Designing a minibinder against a TIGR02293 family antitoxin

How does a small protein grip a hydrophobic patch that is bordered by charged side chains and exposed loop backbone? It has to cover the nonpolar surface without leaving nearby polar groups short of partners. That is the problem posed by this site on a putative toxin-antitoxin system antitoxin component of the TIGR02293 family.

Target sequence: MSMATIARKTVAQFVPSSSIAKAARIQPGRSLGLKRMELPTLLKVITSGLRWSAVESFLQESGFTQLQLAQYLGIPVRTLARRKEAGGLDENESERLLRLSEIYDAALDLFAGDKADAREWLLSPVRGLNNSRPIDYARTDYGAREVRNLIGRLEHGVFS

Starting binder: MKVIFKEIKVYRKGEGSYLAILKEYEDGKEYISAVGFNPGVDLDDVLEALGVPEEFYEILKEIIEELIKALQ

Modelled complex:
């Protein structure tokens, strides 16, 4: 039995994706609340560890819970709570959060800015990923690349 | 256990393409199917990529056509 519940959207605005990087400035995942910066600066930020304010920005922007983030980072939620008191994440956790934020940004763009739909897609088994959740794929560089490839195919329409 | 289609959405993307999202329920779990497509494509191909059984093609094509009209 098919029950089609229609969620109509206003015309989705085309989101320009081109990055003009002649000055080597990069926008870290927008949900982190960080400004555009040069690559060497971004590497120093990651090596030093993302500050807790970036974590708070991500949680607020994405709507992920602390439990969901801790599961993605591969740490107990209690450990994530200690990172708040310490002022930020370690390098490995920061690199993982940066990766997730970039995938969230791509998913948000895919869903025309609908935060709830982007989050739900990332947290749901997706047929195009062998019934796996995109957030689980994104735990590794290889899996994250597969999620980005899928988003790219969906963005540009695979049928012509 | 049967697959139950709970929700279908269509988004208009840049460059004029569309994204169709189908939420379905199978064996106690919700799954999302998604397909991107260009204007003028045969919607049967879209529904096939979404995994829709052919018995539902007529009704879901009408719904998708209505959603596309609402996006224009």
């Amino acid at each position: 039995m098919s029950m089609a519940t229609i969620a109509r959207k206003t015309v989705a605005q085309f989101v320009p994706s081109s990055s003009i990087a002649k000055a080597a400035r990069i926008q870290p995942g927008r949900s982190l609340g960080l400004k555009r910066m040069e690559l060497p600066t971004l590497l120093k930020v990651i090596t030093s560890g993302l500050r807790w304010s970036a974590v708070e920005s991500f949680l607020q922007e994405s709507g992920f819970t602390q439990l969901q983030l801790a599961q993605y980072l591969g740490i107990p939620v209690r450990t994530l709570a200690r990172r708040k008191e310490a002022g930020g994440l370690d390098e490995n956790e920061s690199e993982r959060l940066l990766r997730l934020s970039e995938i969230y940004d791509a998913a948000l763009d895919l869903f025309a800015g609908d935060k709830a739909d982007a989050r739900e897609w990332l947290l749901s088994p997706v047929r195009g990923l062998n019934n796996s959740r995109p957030i689980d794929y994104a735990r590794t560089d290889y899996g994250a690349r597969e999620v980005r490839n899928l988003i790219g195919r969906l963005e540009h329409g695979v049928f012509s | 256990m049967k697959v139950i289609f709970k929700e279908i959405k269509v988004y208009r993307k840049g460059e004029g393409s569309y994204l169709a999202i189908l939420k379905e329920y199978e064996d106690g779990k919700e799954y999302i199917s998604a397909v991107g497509f260009n204007p003028g494509v045969d919607l049967d191909d879209v529904l096939e990529a979404l995994g829709v059984p052919e018995e539902f093609y007529e009704i879901l094509k009408e719904i998708i056509e209505e959603l596309i009209k609402a996006l224009q």

All structures here are computed, and every outcome is inferred from them rather than measured. The binder has 72 residues, so any residue numbered above 100 belongs to the target. Each round mutates the parent sequence, the best design so far, and only a variant that outperforms it takes its place.

1. What does I4V/K13L/E30H do in strands 1 and 3? It underperforms in silico, and no reliable pose emerges. In the parent sequence, K13 forms a salt bridge with target E155 and hydrogen bonds to the backbone of D109 and L110, which a leucine side chain cannot do. That loss may outweigh removing E30 from beside the like-charged E120. I4 has no steady contact to lose.

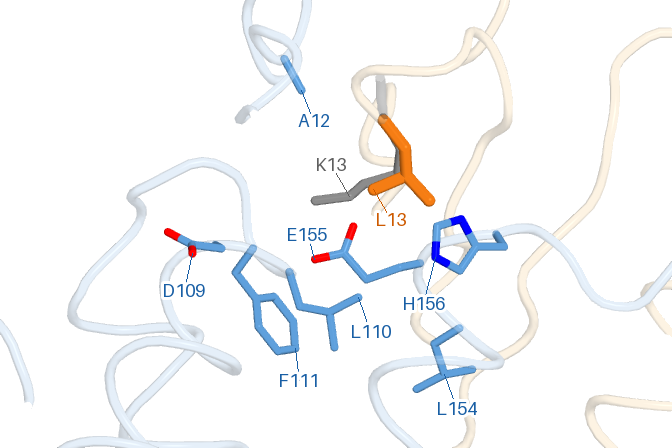
K13L overlaid on the parent pose near D109, L110 and E155, with the old side chain gray, the new one orange and target residues blue. The close-ups each come from a single predicted structure, whose polar contacts are dashed; only those that persist from model to model count as bonds in the text.

2. How does A34P/V41A fare, in strand 3 and the following loop? It comes out ahead in the prediction and becomes the parent sequence. A34 touches only target L154, whereas P34, in a shifted pose, nestles against L110, F111, W121 and L154. Position 41 gives up F159 and only grazes V158 and S160. The proline ring plausibly fills the hydrophobic patch better, though neither mutation is tested alone.

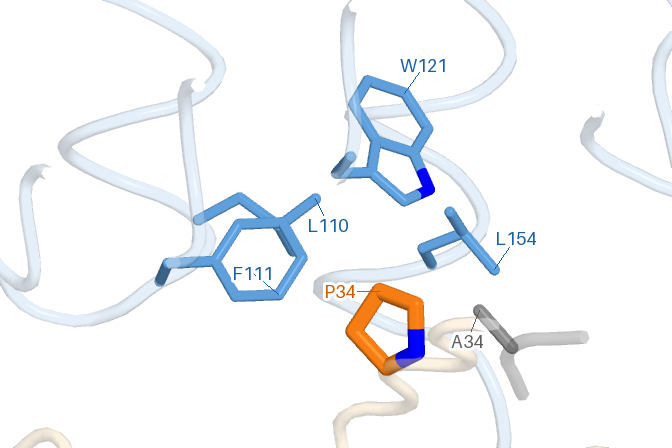
A34P with target L110, F111, W121 and L154.

3. What follows from K9S/K23E in strands 1 and 2? The pair is expected to reduce affinity. Both lysines form salt bridges with target D117, and K23 also reaches E120. S9 holds no steady contact, and E23 puts a negative charge near D117, probably turning attraction into repulsion.

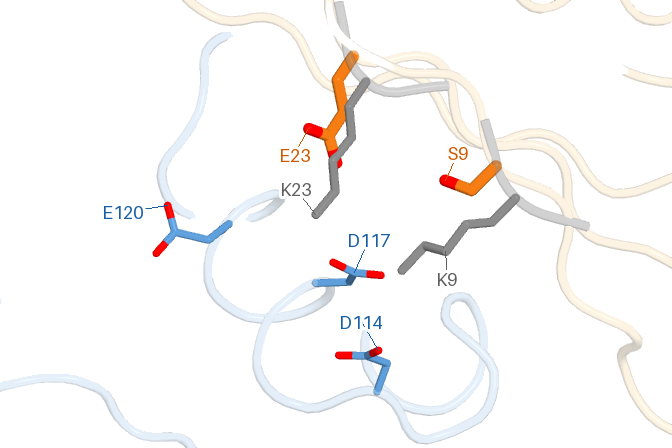
K9S/K23E beside target D114, D117 and E120.

4. What about Y31G/F37K, both in strand 3? This is predicted to destabilize the complex severely, leaving the binder's placement uncertain. In the parent sequence, Y31 lies against target P125 and R127, and F37 against V158. Losing both rings likely removes support at two separate points along the strand.

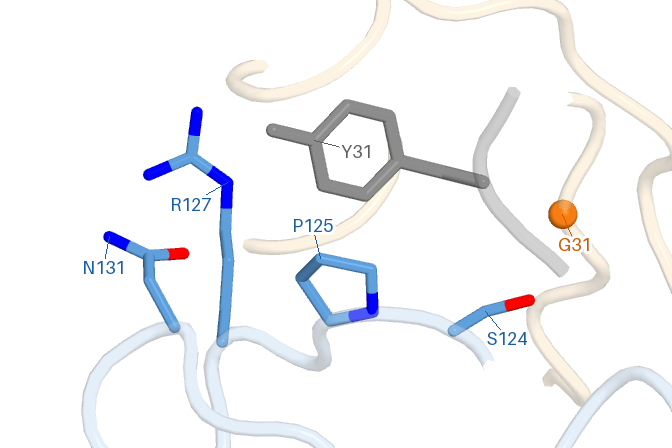
Y31G near target P125, R127 and N131.

5. Does Y11M/A41N, in strand 1 and the loop after strand 3, make a difference? The prediction is essentially unchanged, so the parent sequence stays. M11 trades tyrosine's contact with target A112 and hydrogen bond to D114 for packing against F111, perhaps an even exchange. N41 gives up only faint contacts with V158 and S160.

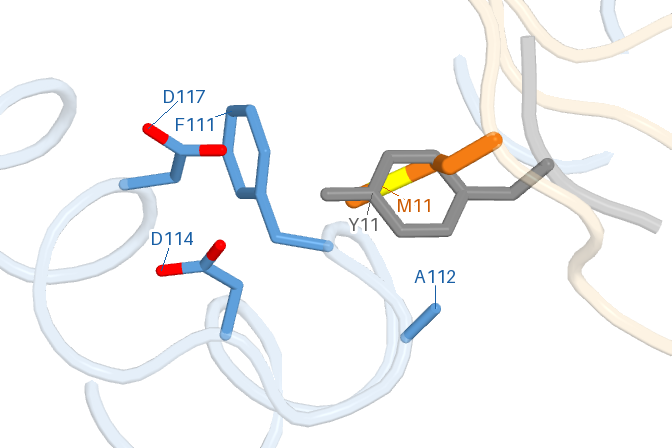
Y11M among target F111, A112 and D114.

6. Where does E24M/V35L/G36N, in strands 2 and 3, leave the design? It comes out about level in silico and is not kept. M24 forfeits the salt bridge to target R127, while L35 adds contact with V158. As the pose shifts, N36 loses glycine's backbone hydrogen bond to L154 but bonds to the backbone of E155. Gains and losses may cancel.

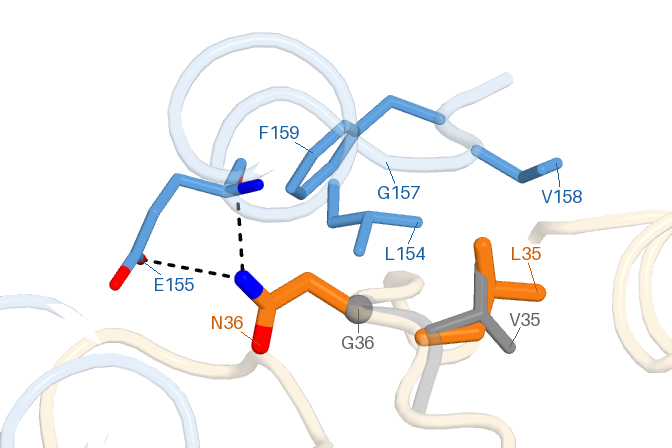
V35L/G36N near target L154, E155 and V158, with the old binder laid onto the new pose.

7. What happens with I32Y/G40T, in strand 3 and the next loop? The variant comes out behind in the prediction. I32 sits against target F111, E120 and W121; Y32 exchanges F111 for D117, the binder shifts, and K23 loses its bridge to D117. T40 gains hydrogen bonds to S160, but these may not make up for a poorer fit of the bulky tyrosine.

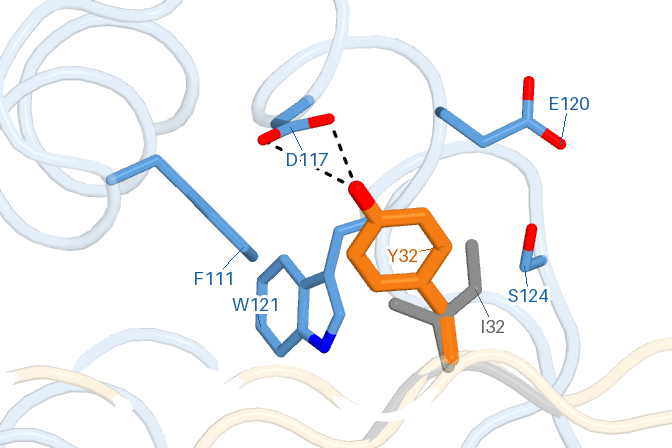
I32Y near target F111, D117, E120 and W121, with the old binder laid onto the new pose.

8. How do strands 2 and 3 respond to E26L/Y31L/P34R? Affinity is expected to fall sharply, and the model finds no trustworthy pose. Arginine brings a long, charged side chain to where P34 meets four hydrophobic target residues, a likely mismatch. However, the E26 salt bridge to R127 and the Y31 ring go too, so the cause may be shared.

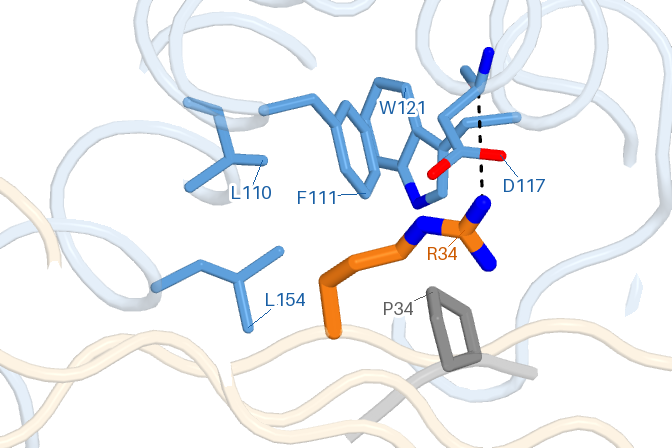
P34R with target L110, F111, W121 and L154.

9. What does K29I/N38S bring to strand 3 and its adjoining loop? It is predicted to stabilize the complex, and both mutations carry forward. I29 rests on target P125, where K29 has no steady contact. S38 preserves the asparagine's contacts with V158, F159 and the S160 backbone, and adds another hydrogen bond to S160. Either gain could explain the result.

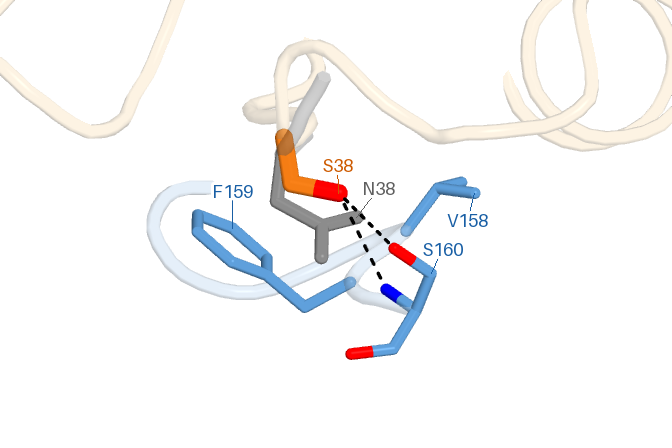
N38S beside target V158, F159 and S160.

10. How does K9N/I32Q, in strands 1 and 3, compare? It underperforms badly in silico. N9 drops the salt bridge to target D117. In a shifted pose, Q32 keeps W121 but leaves F111 and E120, hydrogen bonding to S124 and, through its backbone, to P125 and R127. These bonds seem a poor substitute for the lost packing and charge pairing.

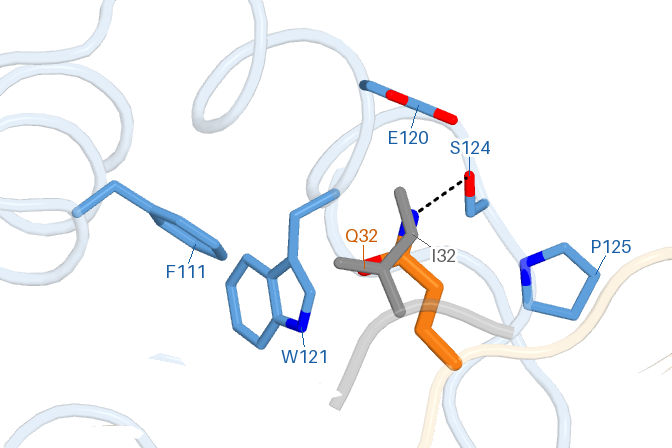
I32Q near target F111, W121, S124 and P125.

11. What comes of S38V/A41M in the loop after strand 3? It falls far behind in the prediction, without a dependable pose. Valine lacks the hydroxyl that S38 offers target S160, and methionine needs more room than A41 takes up against V158. Lost bonding or crowding could be responsible.

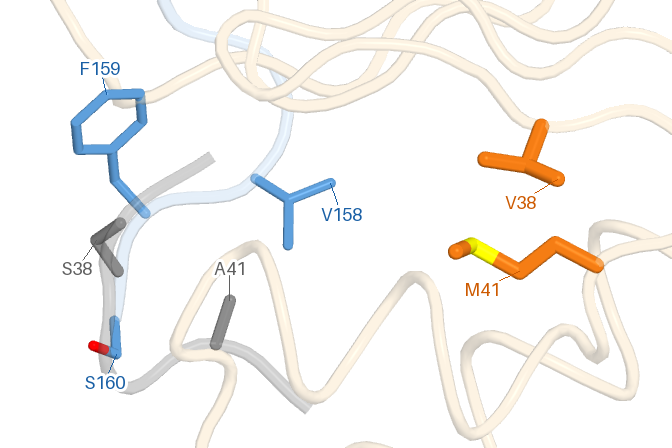
S38V/A41M overlaid on the parent pose beside target V158, F159 and S160.

12. What is the effect of Y11K/E26D/D45I, across strands 1 and 2 and helix 1? Expected affinity stays about the same, and the parent sequence is retained. K11 replaces tyrosine's hydrogen bonds to target D114 and D117 with salt bridges but loses A112. D26 still pairs with R127, and I45 lies against V158, which D45 only brushes. The contacts do not explain why no gain follows.

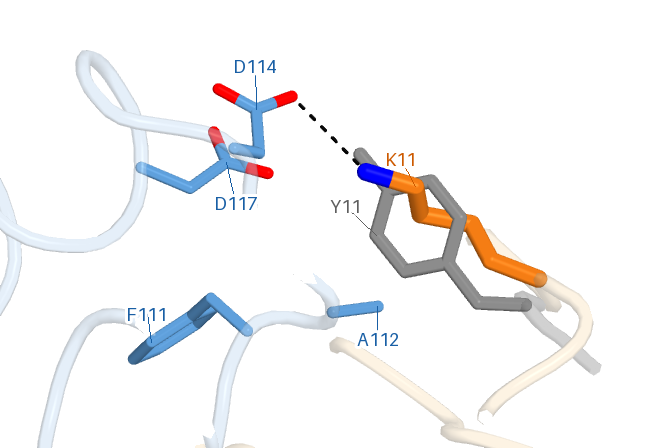
Y11K with target A112, D114 and D117.

13. How does strand 3 take G36M/F37M? The complex is predicted to be much less stable. G36 makes backbone hydrogen bonds with target L154 and V158; M36 loses both and leans on E155 as the pose moves. M37 also loses phenylalanine's hold on V158. Since N36 is tolerated in round 6 with the V158 bond intact, backbone pairing may matter more than glycine itself.

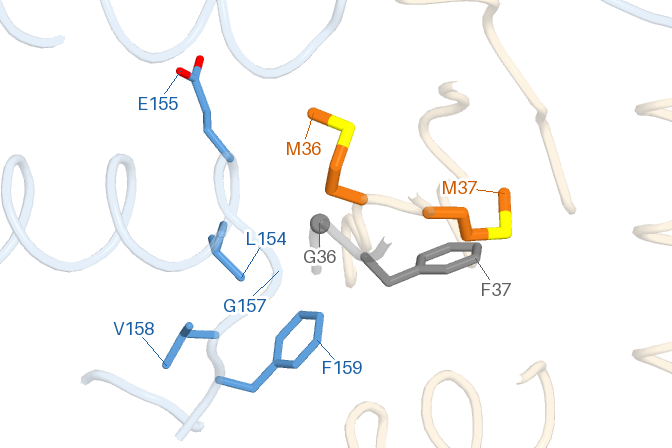
G36M/F37M near target L154, E155 and V158.

14. And L19K/S38E, in strand 2 and the loop after strand 3? It is expected to reduce affinity greatly. L19 covers target L110 and F111. K19 leaves F111, pairs with E155 and takes over the bonds K13 makes to the D109 and L110 backbone, while E38 loses serine's bonds to S160. The new lysine seems mostly to duplicate K13 at the cost of hydrophobic contact.

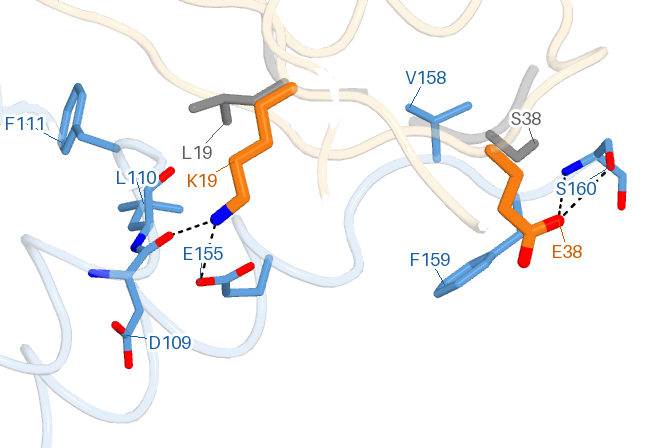
L19K/S38E with target L110, F111, E155 and S160.

15. Where does K9Q/K13Y/F37L, in strands 1 and 3, land? It trails far behind in the prediction, with no convincing pose. The mutations remove the positive charges facing target D117 and E155 and the aromatic ring against V158. Lost salt bridges are a plausible cause, but the three effects cannot be separated.

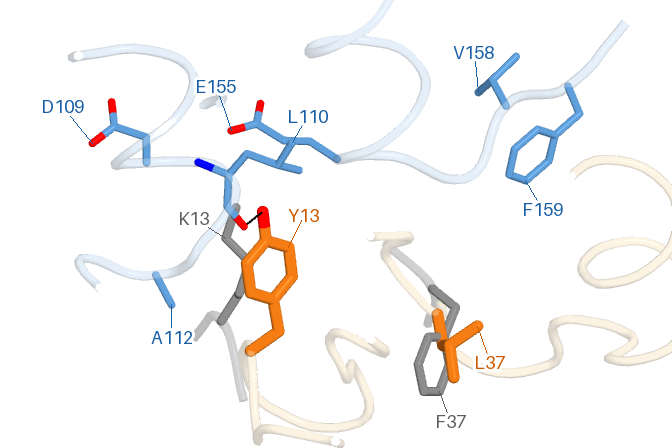
K13Y/F37L near target D109, L110, E155 and V158.

16. What results from K13R/I32M in the same two strands? It underperforms the parent sequence in silico. R13 keeps the bridge to target E155 and the bond to the L110 backbone but loses D109. M32 retains isoleucine's partners and adds D117, while K23 loses its bridge to that residue. With charge and hydrophobicity conserved, side-chain shape appears to matter.

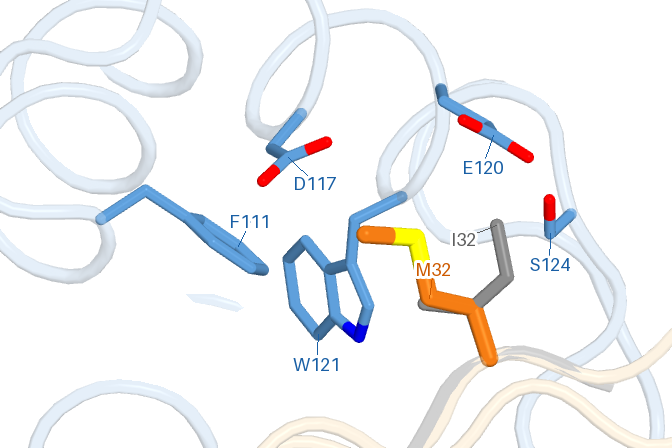
I32M near target F111, D117, E120 and W121, with the old binder laid onto the new pose.

17. How does Y11K/V35L/D45I do, across strands 1 and 3 and helix 1? It is expected to enhance affinity and becomes the parent sequence. K11 again turns hydrogen bonds to target D114 and D117 into salt bridges, I45 settles against V158, and Y31 gains a hydrogen bond to N131. L35 touches G157, just as valine does. This variant differs from that of round 12 only in having L35 and keeping E26, so either may tip the balance.

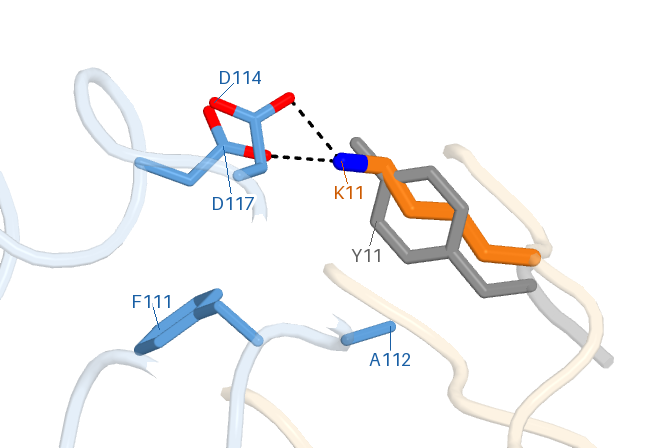
Y11K beside target F111, D114 and D117.

18. What does Y31Q/I32R do within strand 3? It is predicted to destabilize the complex strongly. Y31 spans target P125, R127 and N131, whereas Q31 merely skims P125. R32 gains a salt bridge to D117 but loses W121, and the bridges from K11 to D117, K23 to E120 and E26 to R127 disappear. The new ion pair apparently cannot repay these losses.

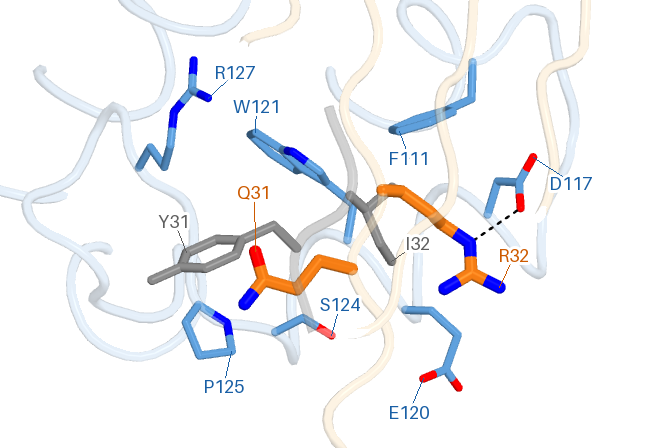
Y31Q/I32R among target D117, W121, P125 and R127.

19. How does K9L/L35F, in strands 1 and 3, turn out? It underperforms by a wide margin in silico. L9 cannot keep the salt bridge to target D117, and F35 leaves G157 and hardly reaches L154. I32 also loses F111, and Y31 its bond to N131, suggesting that the disturbance spreads along the strand.

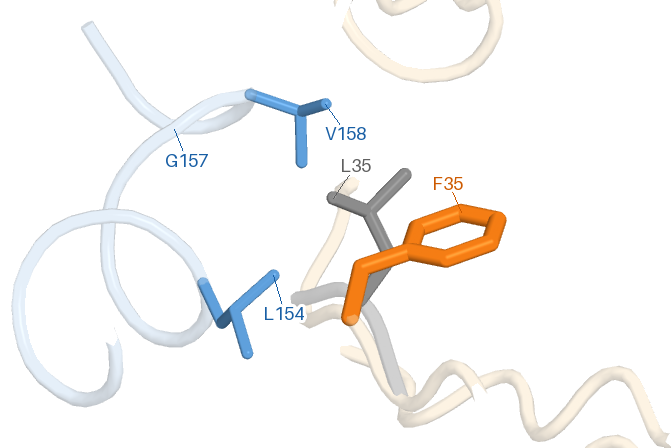
L35F near target L154, G157 and V158.

The best design is that of round 17, which carries Y11K/K29I/A34P/V35L/N38S/V41A/D45I. It comes out far ahead of the start in the prediction, with a confidently modelled interface.

Final sequence: MKVIFKEIKVKRKGEGSYLAILKEYEDGIEYISPLGFSPGADLDIVLEALGVPEEFYEILKEIIEELIKALQ

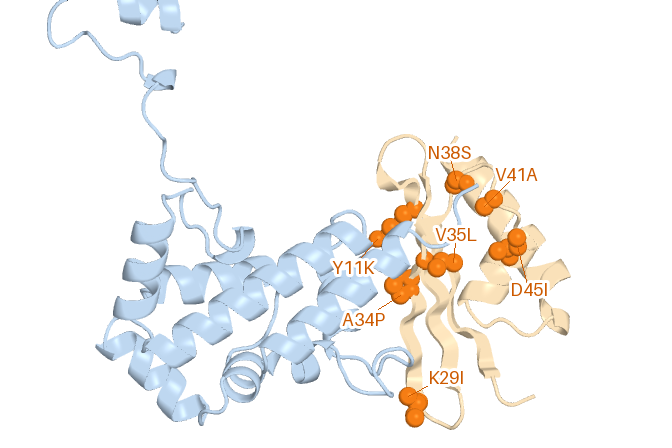
The final complex, with the target pale blue, the binder pale orange and side chains that differ from the start as orange spheres.

What does this target want from a binder? Because the mutations come in groups, individual roles remain inferences. The predictions favor a compact nonpolar centre, with I32 and P34 covering the patch formed by target L110, F111, W121 and L154, supported by L19 and I21. Around it they favor lysines at 9, 11, 13 and 23 facing the acidic D114, D117, E120 and E155. Near target P125 and R127, the preferred design has nonpolar I29, aromatic Y31 and glutamates at 24 and 26, though E24 appears replaceable.

Along the end of the target chain, the predictions favor backbone hydrogen bonds from positions 36 and 38, a small hydroxyl side chain at 38 for S160, and nonpolar L35, F37, A41 and I45 around G157 and V158. They disfavor variants that remove K9 or K13, put charge at 19, 32 or 34, reshape I32, or give up the rings at 31 and 37, even when new polar contacts appear in exchange.